The target was an integrase core domain-containing protein from Streptomyces.

Target sequence: MRERDITGVTRRKRRSLTRPAKKAVPAHDLIGRDFTAADPGLKLVGDITYIPTDKGWLYLATWLDLATREIVGYSMADHHRASLVVDALTMAAGRGRLQTGCIVHSDRGAEYTSDELRREISRLGLRQSMG

Starting nanobody, numbered sequentially along the chain: QVQLQESGGGLVQPGGSLRLSCAASGSISSFNALGWYRQAPGKQRELVAAIFIRGIPYYADSVKGRFTISRDNAKNTVYLQMNSLKPEDTAVYYCTAYDQSVDRYYWGQGTQVTVSS

Modelled complex:
């Protein structure tokens, strides 16, 4: 168990306040443990990192391009709702970092199973993958 | 254990600039985040800026656009460039490093920044 110098939060499973999409079909794993890509903008991996602060948790969502190994979109918040990961993806798109049909891969965390993310992925012409 | 040593504090007029440095006794490349906190008299300590291991910065709203955090892993040093300083920036500034593997913050001793005419 982690030391309780993490302010404002007891240790628990990571969990989004955002509800998963009702009756949504889970996204299939399109990566098959192949975390490489030939060109930029073809495969991204999502991650959520957090640090404790004196005012609570600070969350960072990132999308990593598997070809360049660069973070192409990110978002920070004091919450871990779906908008955190959606805003990060929208940043990557707004910077022109995504090709049509780009695979965006994540775990099955509630932030990634949300309707909000699924709609944005569809709007951008991307393909969702989950491990 | 890493030790952190701040320098570069001092007295500056409003509108001026200072650059804080934080030298670490060991490698900083593996810390999940490096940062700067400040504490003004009678106030709680607050996070001012952080830089995550992947180089992505965070800034408190009160300093966004005026302060820039950066890191130099080769020199094991973290910097805070503070521009357009205001009297409300007056505080003791602390360098910090967070190591998630042991769930621990490391803190420097602090350096005083005073913005006054």
């Amino acid at each position: 168990m982690r030391e309780r110098d993490i302010t404002g939060v007891t240790r628990r499973k990571r969990r989004s306040l955002t509800r998963p999409a009702k009756k949504a079909v889970p996204a299939h794993d399109l990566i098959g443990r192949d975390f490489t890509a030939a060109d930029p903008g073809l495969k991204l991996v999502g991650d959520i990192t957090y640090i404790p602060t004196d005012k609570g948790w600070l969350y960072l969502a990132t999308w990593l391009d598997l070809a360049t190994r660069e973070i192409v979109g990110y978002s920070m918040a004091d919450h871990h709702r779906a908008s955190l990961v959606v805003d990060a993806l929208t940043m990557a798109a707004g910077r022109g970092r995504l090709q049509t049909g780009c695979i965006v891969h994540s775990d099955r965390g509630a932030e990634y199973t949300s309707d909000e993310l699924r709609r944005e992925i569809s709007r951008l012409g991307l393909r969702q993958s989950m491990g | 254990q890493v030790q952190l040593q701040e320098s570069g504090g001092g007295l500056v007029q409003p509108g001026g600039s200072l650059r804080l440095s934080c030298a670490a006794s060991g490698s900083i490349s593996s810390f999940n985040a490096l940062g700067w906190y400040r504490q003004a008299p009678g106030k709680q300590r607050e996070l001012v800026a952080a830089i995550f291991i992947r180089g992505i910065p965070y800034y408190a709203d009160s300093v966004k656009g005026r302060f820039t955090i950066s890191r130099d892993n080769a020199k094991n040093t973290v910097y805070l460039q503070m521009n357009s300083l205001k009297p409300e920036d007056t505080a003791v500034y602390y360098c910090t490093a967070y190591d998630q593997s042991v769930d621990r913050y490391y803190w420097g001793q602090g350096t005083q920044v005073t913005v006054s005419s």

All structures and binding effects here were model predictions, and experiments might show otherwise.

In trial 1, changing the binder's Phe52 to Val, Arg54 to Ile, Tyr58 to Ile and Gln100 to Leu seemed highly unfavorable to predicted binding. In CDR2, Phe52 had covered target Ile51, Leu58, Leu60 and Met76, with Tyr58 sharing Leu58 and Met76. The variant could not be placed reliably, perhaps because smaller side chains left this hydrophobic patch underfilled. The starting design remained the template for further changes.

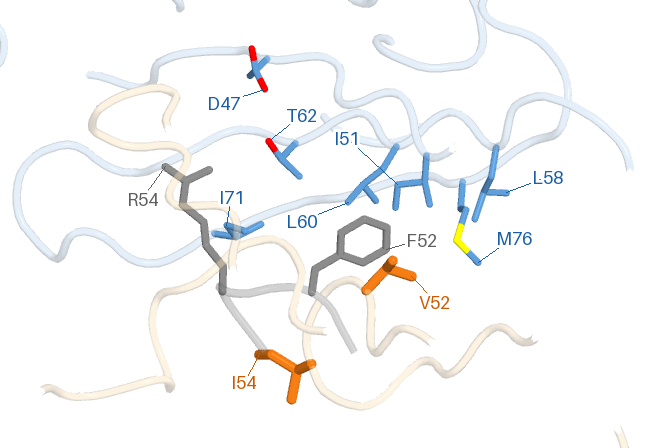
Phe52 to Val and Arg54 to Ile near target Ile51, Leu60 and Ile71, with old side chains gray, new ones orange and target residues blue. Throughout, dashed lines are the polar contacts of just the one model drawn; the discussion ignores those that don't recur across predictions.

Once trial 2 introduced Tyr98 to Phe, Asp103 to Asn and Tyr106 to Phe into CDR3, the predicted interaction strengthened. Phe98 kept the tyrosine's packing against target Ile51 and Pro52, Asn103 began to graze target Pro52 and Trp57, and position 106 still lacked a steady partner. Shedding a hydroxyl and a charge beside nonpolar residues may have eased burial. All three changes entered the template.

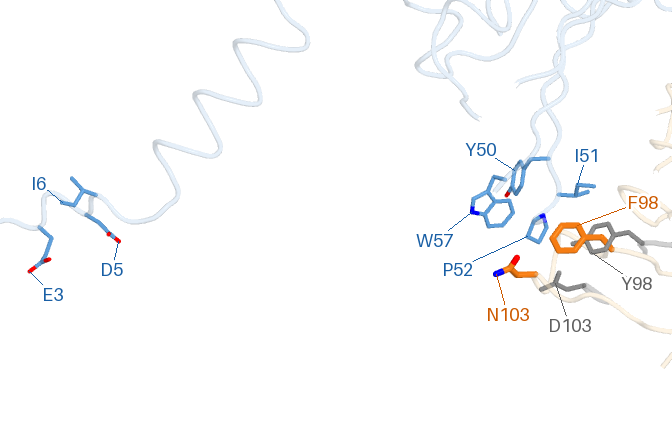
Tyr98 to Phe and Asp103 to Asn near target Ile51, Pro52 and Trp57.

With Pro57 to Leu and Tyr105 to Trp in trial 3, the binder's modelled hold loosened sharply, leaving no dependable pose. Tyr105 had rested on target Pro52 and hydrogen-bonded to its backbone, while Pro57 had only brushed target Met76. Proline restricts the backbone, so its loss could have unsettled CDR2 despite that slight contact.

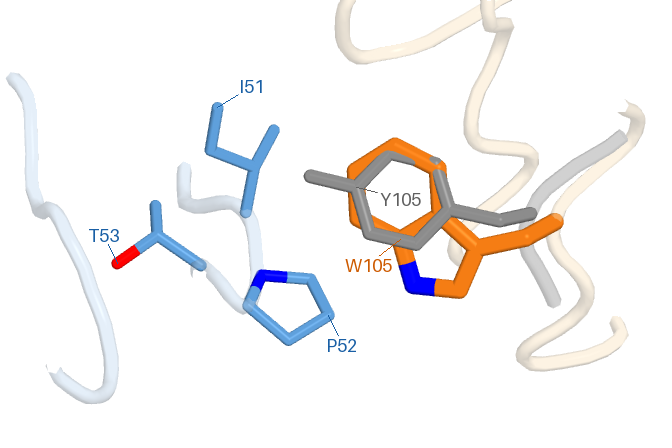
Tyr105 to Trp, overlaid on the template pose, near target Ile51, Pro52 and Thr53.

Trial 4 changed Phe52 to Leu, Phe98 to His and Tyr105 to Phe, and the computed verdict was strongly destabilizing for binding. No trustworthy complex emerged. Possible costs included the missing ring on the hydrophobic patch, a more polar group beside target Ile51, and the loss of the hydroxyl available to bond with target Pro52.

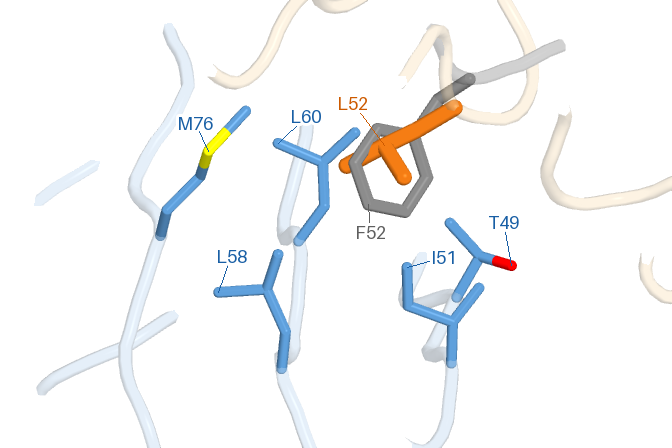
Phe52 to Leu, overlaid on the template pose, near target Ile51, Leu58 and Leu60.

In trial 5, Phe52 to Val, Phe98 to Leu and Tyr105 to Phe in the binder greatly weakened predicted binding. Placement was again uncertain. Both phenylalanines had leaned on target Ile51, so shrinking them together may have removed too much packing there.

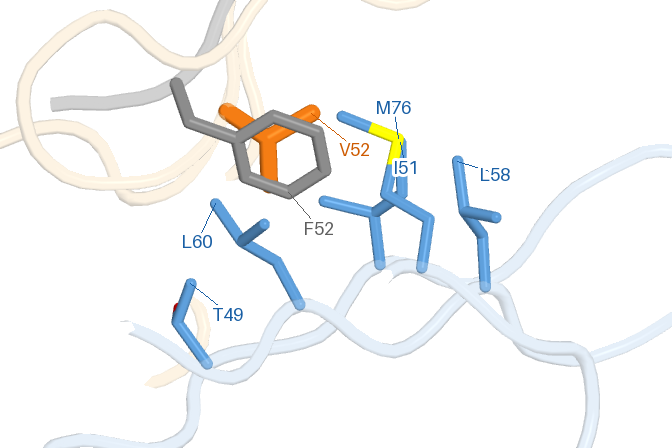
Phe52 to Val, overlaid on the template pose, near target Ile51, Leu60 and Met76.

The trial 6 variant, with Phe52 to Val, Ile56 to Phe, Tyr58 to Trp and Tyr105 to Leu, was expected to bind far less avidly than the template. Ile56 had lain against target Leu60, Ile71 and Tyr74. No convincing arrangement was found, suggesting that larger rings nearby could not make up for those removed at 52 and 105.

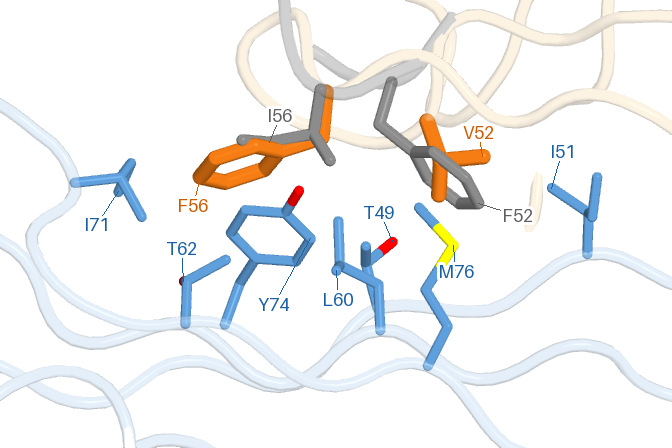
Phe52 to Val and Ile56 to Phe, overlaid on the template pose, near target Leu60, Ile71 and Tyr74.

Placed in the template in trial 7, Phe52 to Leu and Tyr105 to Trp appeared unfavorable to predicted binding. Leu52 retained target Ile51 and Leu60 but lost Thr49, Leu58 and Met76, and binder Gln100 lost its hydrogen bond to target Thr49. Trp105 kept a bond to the target's Pro52 backbone and reached Ile6 and Ile51, apparently too little compensation.

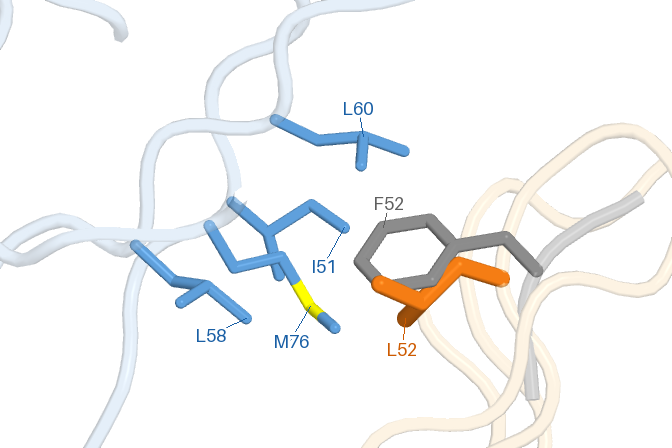
Phe52 to Leu in the variant's pose, near target Ile51, Leu58, Leu60 and Met76.

Once Pro57 to Phe, Tyr58 to Phe, Gln100 to Tyr and Asn103 to Ile were introduced in trial 8, the modelled interaction weakened severely. Gln100 had hydrogen-bonded to target Thr49 and packed against Tyr50, a fit that a rigid ring might not reproduce. Without a reliable structure, the cause stayed unresolved.

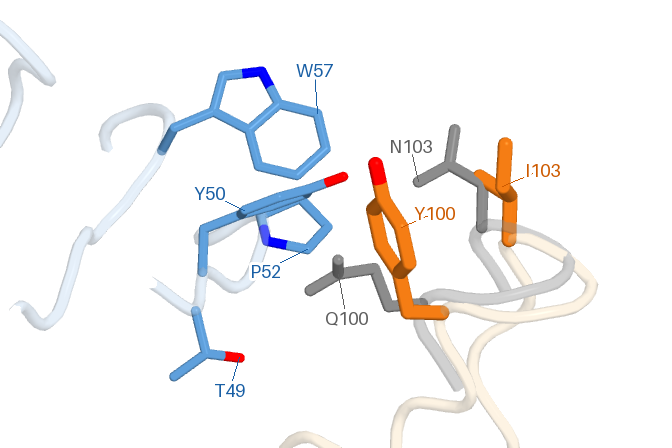
Gln100 to Tyr and Asn103 to Ile, overlaid on the template pose, near target Thr49, Tyr50 and Trp57.

With Ile56 to Leu, Phe98 to Met and Asn103 to Gly in trial 9, the predicted hold loosened. Leu56 kept the same partners, but Met98 left target Ile51 and Pro52 for Tyr50. The binder shifted, gaining a hydrogen bond from its Tyr37 to target Pro52 while losing those from its Tyr105 to Pro52 and its Leu47 backbone to target Asp54. A more flexible CDR3 may have contributed.

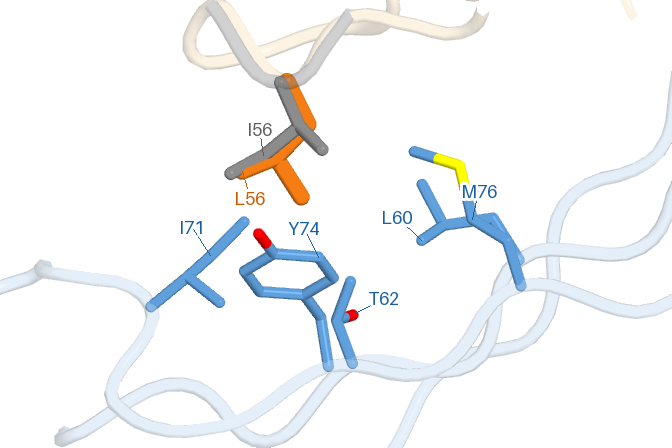
Ile56 to Leu in the variant's pose, near target Leu60, Ile71 and Tyr74.

Trial 10 changed Arg54 to Gly, Asn103 to Leu, Tyr105 to Gln and Phe106 to Tyr, and the computed verdict was stabilizing for binding. In a shifted pose, Leu103 packed against target Ile6 and Tyr50, and Tyr106 reached target Met1. Gln105 still touched target Pro52, while binder Tyr37 took over the hydrogen bond to that backbone. The added nonpolar contact plausibly outweighed the arginine's lost packing on target Leu64 and Ile71. This variant became the template.

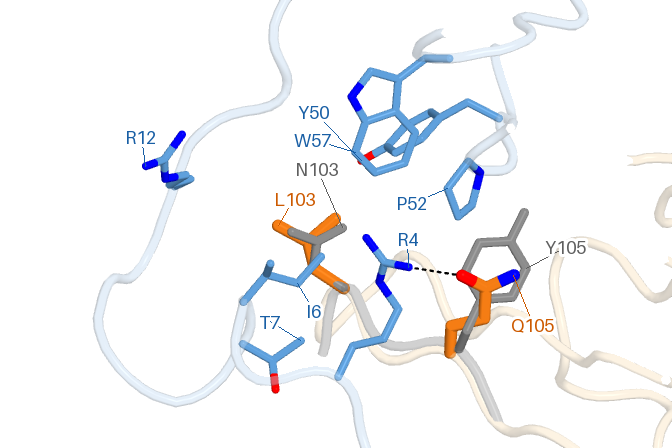
Tyr105 to Gln and Asn103 to Leu in the variant's pose, near target Ile6, Tyr50 and Pro52.

In trial 11, Pro57 to Tyr, Arg104 to Gln, Gln105 to Ile and Tyr106 to Ser weakened predicted binding. Neutral Gln104 gave up a salt bridge with target Glu3, and the short Ser106 no longer reached target Met1. These losses offered a likely explanation, since positions 57 and 105 kept their contacts.

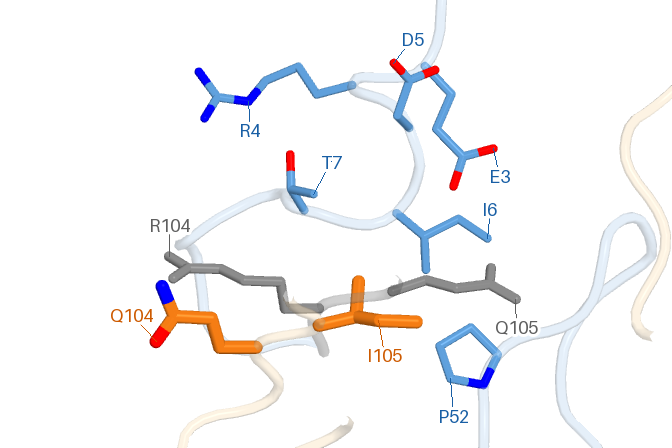
Gln105 to Ile and Arg104 to Gln near target Glu3 and Pro52.

The trial 12 variant, carrying Ile56 to Leu, Phe98 to Tyr and Val102 to Ala, was predicted to bind much less avidly. Its position on the target was uncertain. Val102 had lacked a steady partner, whereas Phe98 had sat among target Tyr50, Ile51, Pro52 and Trp57, where a hydroxyl may have been hard to accommodate.

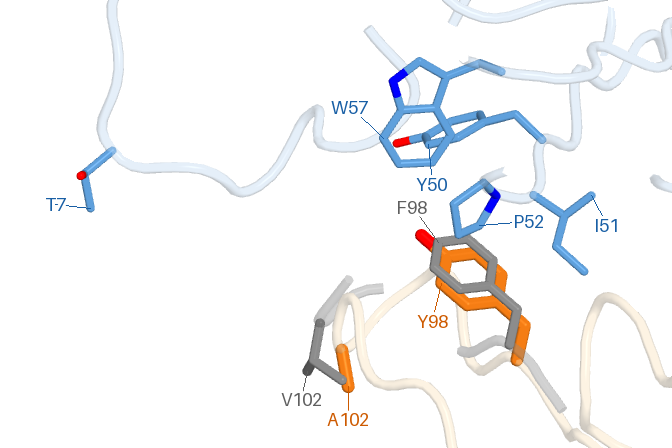
Phe98 to Tyr and Val102 to Ala near target Tyr50, Ile51, Pro52 and Trp57.

In trial 13, Phe52 to Tyr, Pro57 to Ala, Asp99 to Asn and Leu103 to Pro seemed very unfavorable to modelled binding. Tyr52 lost target Leu58, Pro103 lost target Ile6 and Tyr50, and the salt bridge from binder Arg104 disappeared. Proline may have bent CDR3 away from its partners.

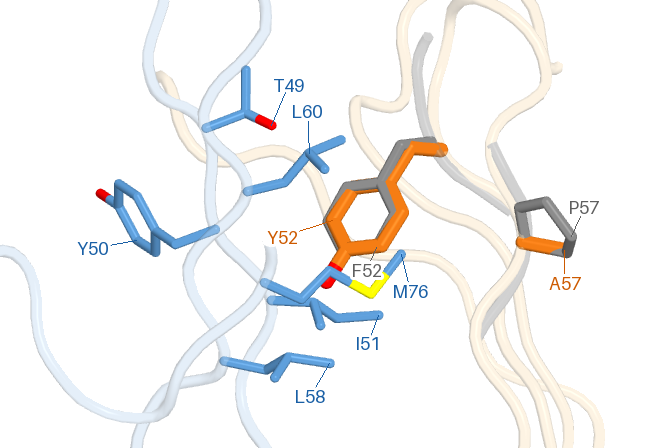
Phe52 to Tyr and Pro57 to Ala near target Ile51, Leu58 and Met76.

Once trial 14 introduced Ile56 to Phe and Leu103 to Val, the predicted interaction weakened. Phe56 reached no new partners, and the shorter Val103 only skimmed target Tyr50 and Trp57. The pose moved and binder Arg104 again parted from target Glu3, hinting that Leu103 had helped position its neighbor.

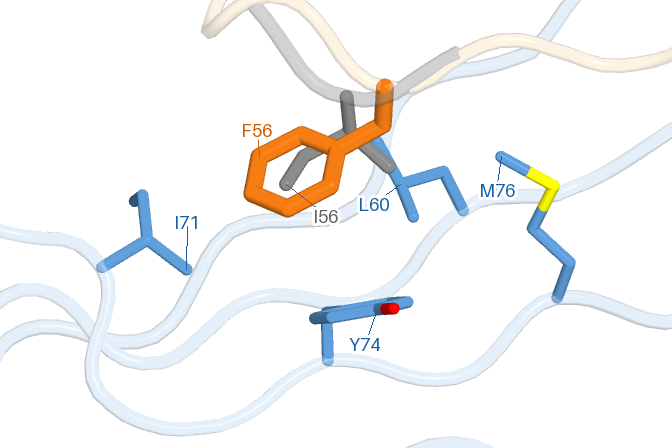
Ile56 to Phe near target Leu60, Ile71 and Tyr74.

With Phe52 to Leu, Ile53 to Leu and Ile56 to Arg in trial 15, the computed hold loosened drastically, and no credible pose remained. Besides removing the ring at 52, the changes put a charge where Ile56 had met target Leu60, Ile71 and Tyr74, probably a costly place to bury one.

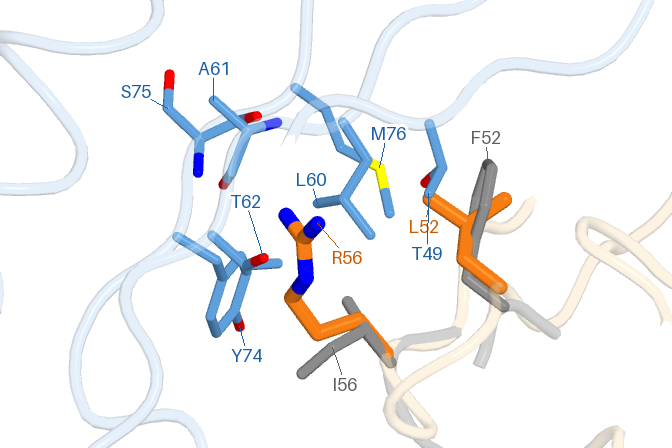
Phe52 to Leu and Ile56 to Arg, overlaid on the template pose, near target Leu60, Tyr74 and Met76.

For Ala33 to Tyr in CDR1 and Phe52 to Trp, tested in trial 16, the predicted verdict was heavily destabilizing for binding. Both larger residues still met target Ile51, but binder Phe98 lost that contact and Gln105 left target Pro52. The extra bulk may have crowded out CDR3.

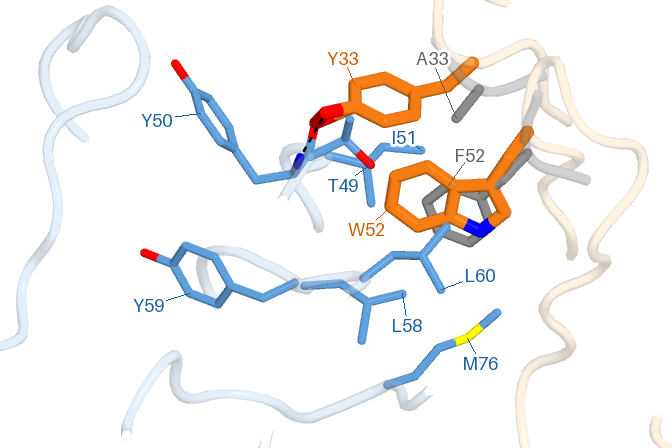
Phe52 to Trp and Ala33 to Tyr near target Tyr50, Ile51 and Leu60.

In trial 17, Tyr58 to Asp and Gln100 to Tyr greatly weakened predicted binding, leaving the complex poorly defined. Gln100 had hydrogen-bonded to the backbone of target Ile48 and Tyr50, a role suited to its amide. Aspartate was also probably a poor substitute for a ring against target Leu58 and Met76.

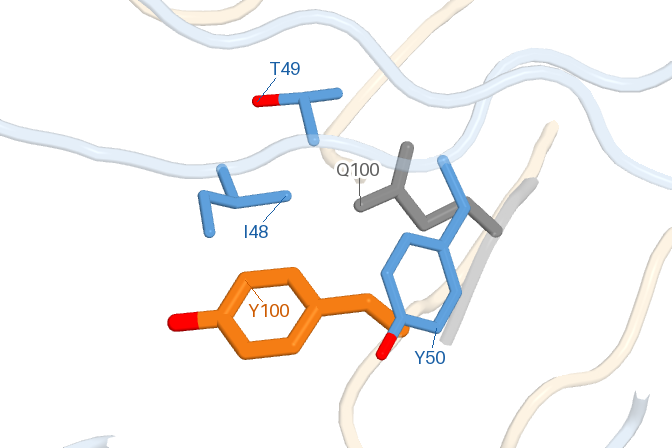
Gln100 to Tyr near target Ile48, Thr49 and Tyr50.

The trial 18 variant, with Phe98 to Leu and Gln105 to Leu, was expected to bind more avidly than the template. Leu98 made only glancing contacts, but Leu105 kept target Pro52, added Ile6 and formed a backbone-to-backbone hydrogen bond with target Arg4. Those gains apparently outweighed the lost ring and the approach of binder Glu46 to the like-charged target Asp54. Both changes were kept.

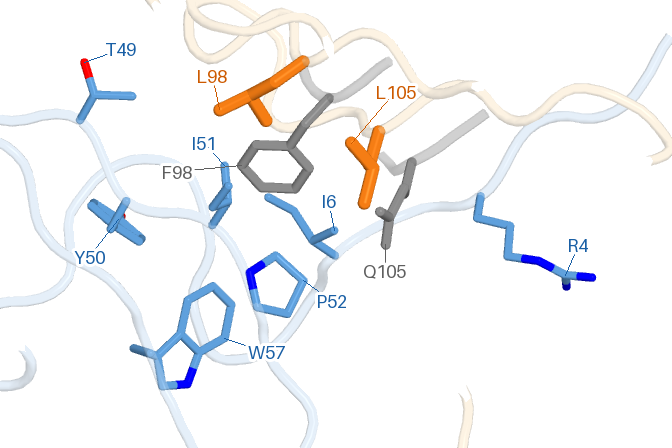
Gln105 to Leu and Phe98 to Leu near target Arg4, Ile6, Ile51 and Pro52.

This design was the best overall and was predicted to bind far better than the start. It carried Arg54 to Gly, Tyr98 to Leu, Asp103 to Leu and Tyr105 to Leu, with position 106 back at tyrosine.

Final sequence: QVQLQESGGGLVQPGGSLRLSCAASGSISSFNALGWYRQAPGKQRELVAAIFIGGIPYYADSVKGRFTISRDNAKNTVYLQMNSLKPEDTAVYYCTALDQSVLRLYWGQGTQVTVSS

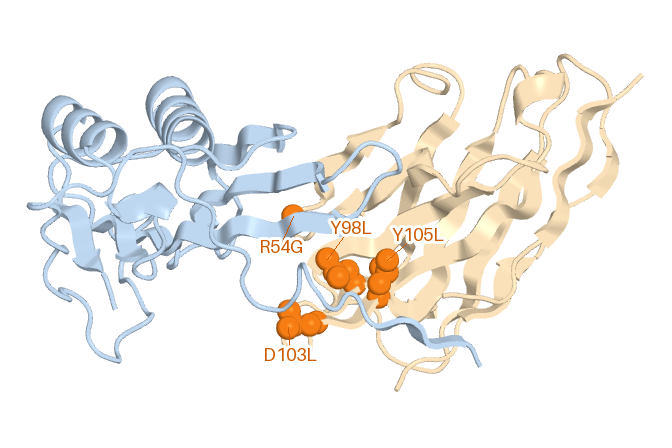
The final complex, with the target pale blue, the binder pale orange and side chains differing from the start as orange spheres.

Because changes always came in groups, no single residue's effect was isolated. Taken together, the predictions favored aromatic Phe52 and Tyr58 and branched Ile56 over the target's hydrophobic patch of Ile51, Leu58, Leu60, Ile71, Tyr74 and Met76. In CDR3 they favored an amide at 100 for the target's Ile48 and Tyr50 backbone, a positive Arg104 for target Glu3, and nonpolar leucines at 98, 103 and 105. Backbone bonds from binder Leu105 and Trp107 to target Arg4 and Arg2 extended the interface, alongside the bond from binder Tyr37 to target Pro52. The predictions disfavored combinations that resized Phe52, replaced Pro57 or Gln100, put charge at 56 or 58, added bulk at 33 or broke the Arg104 salt bridge.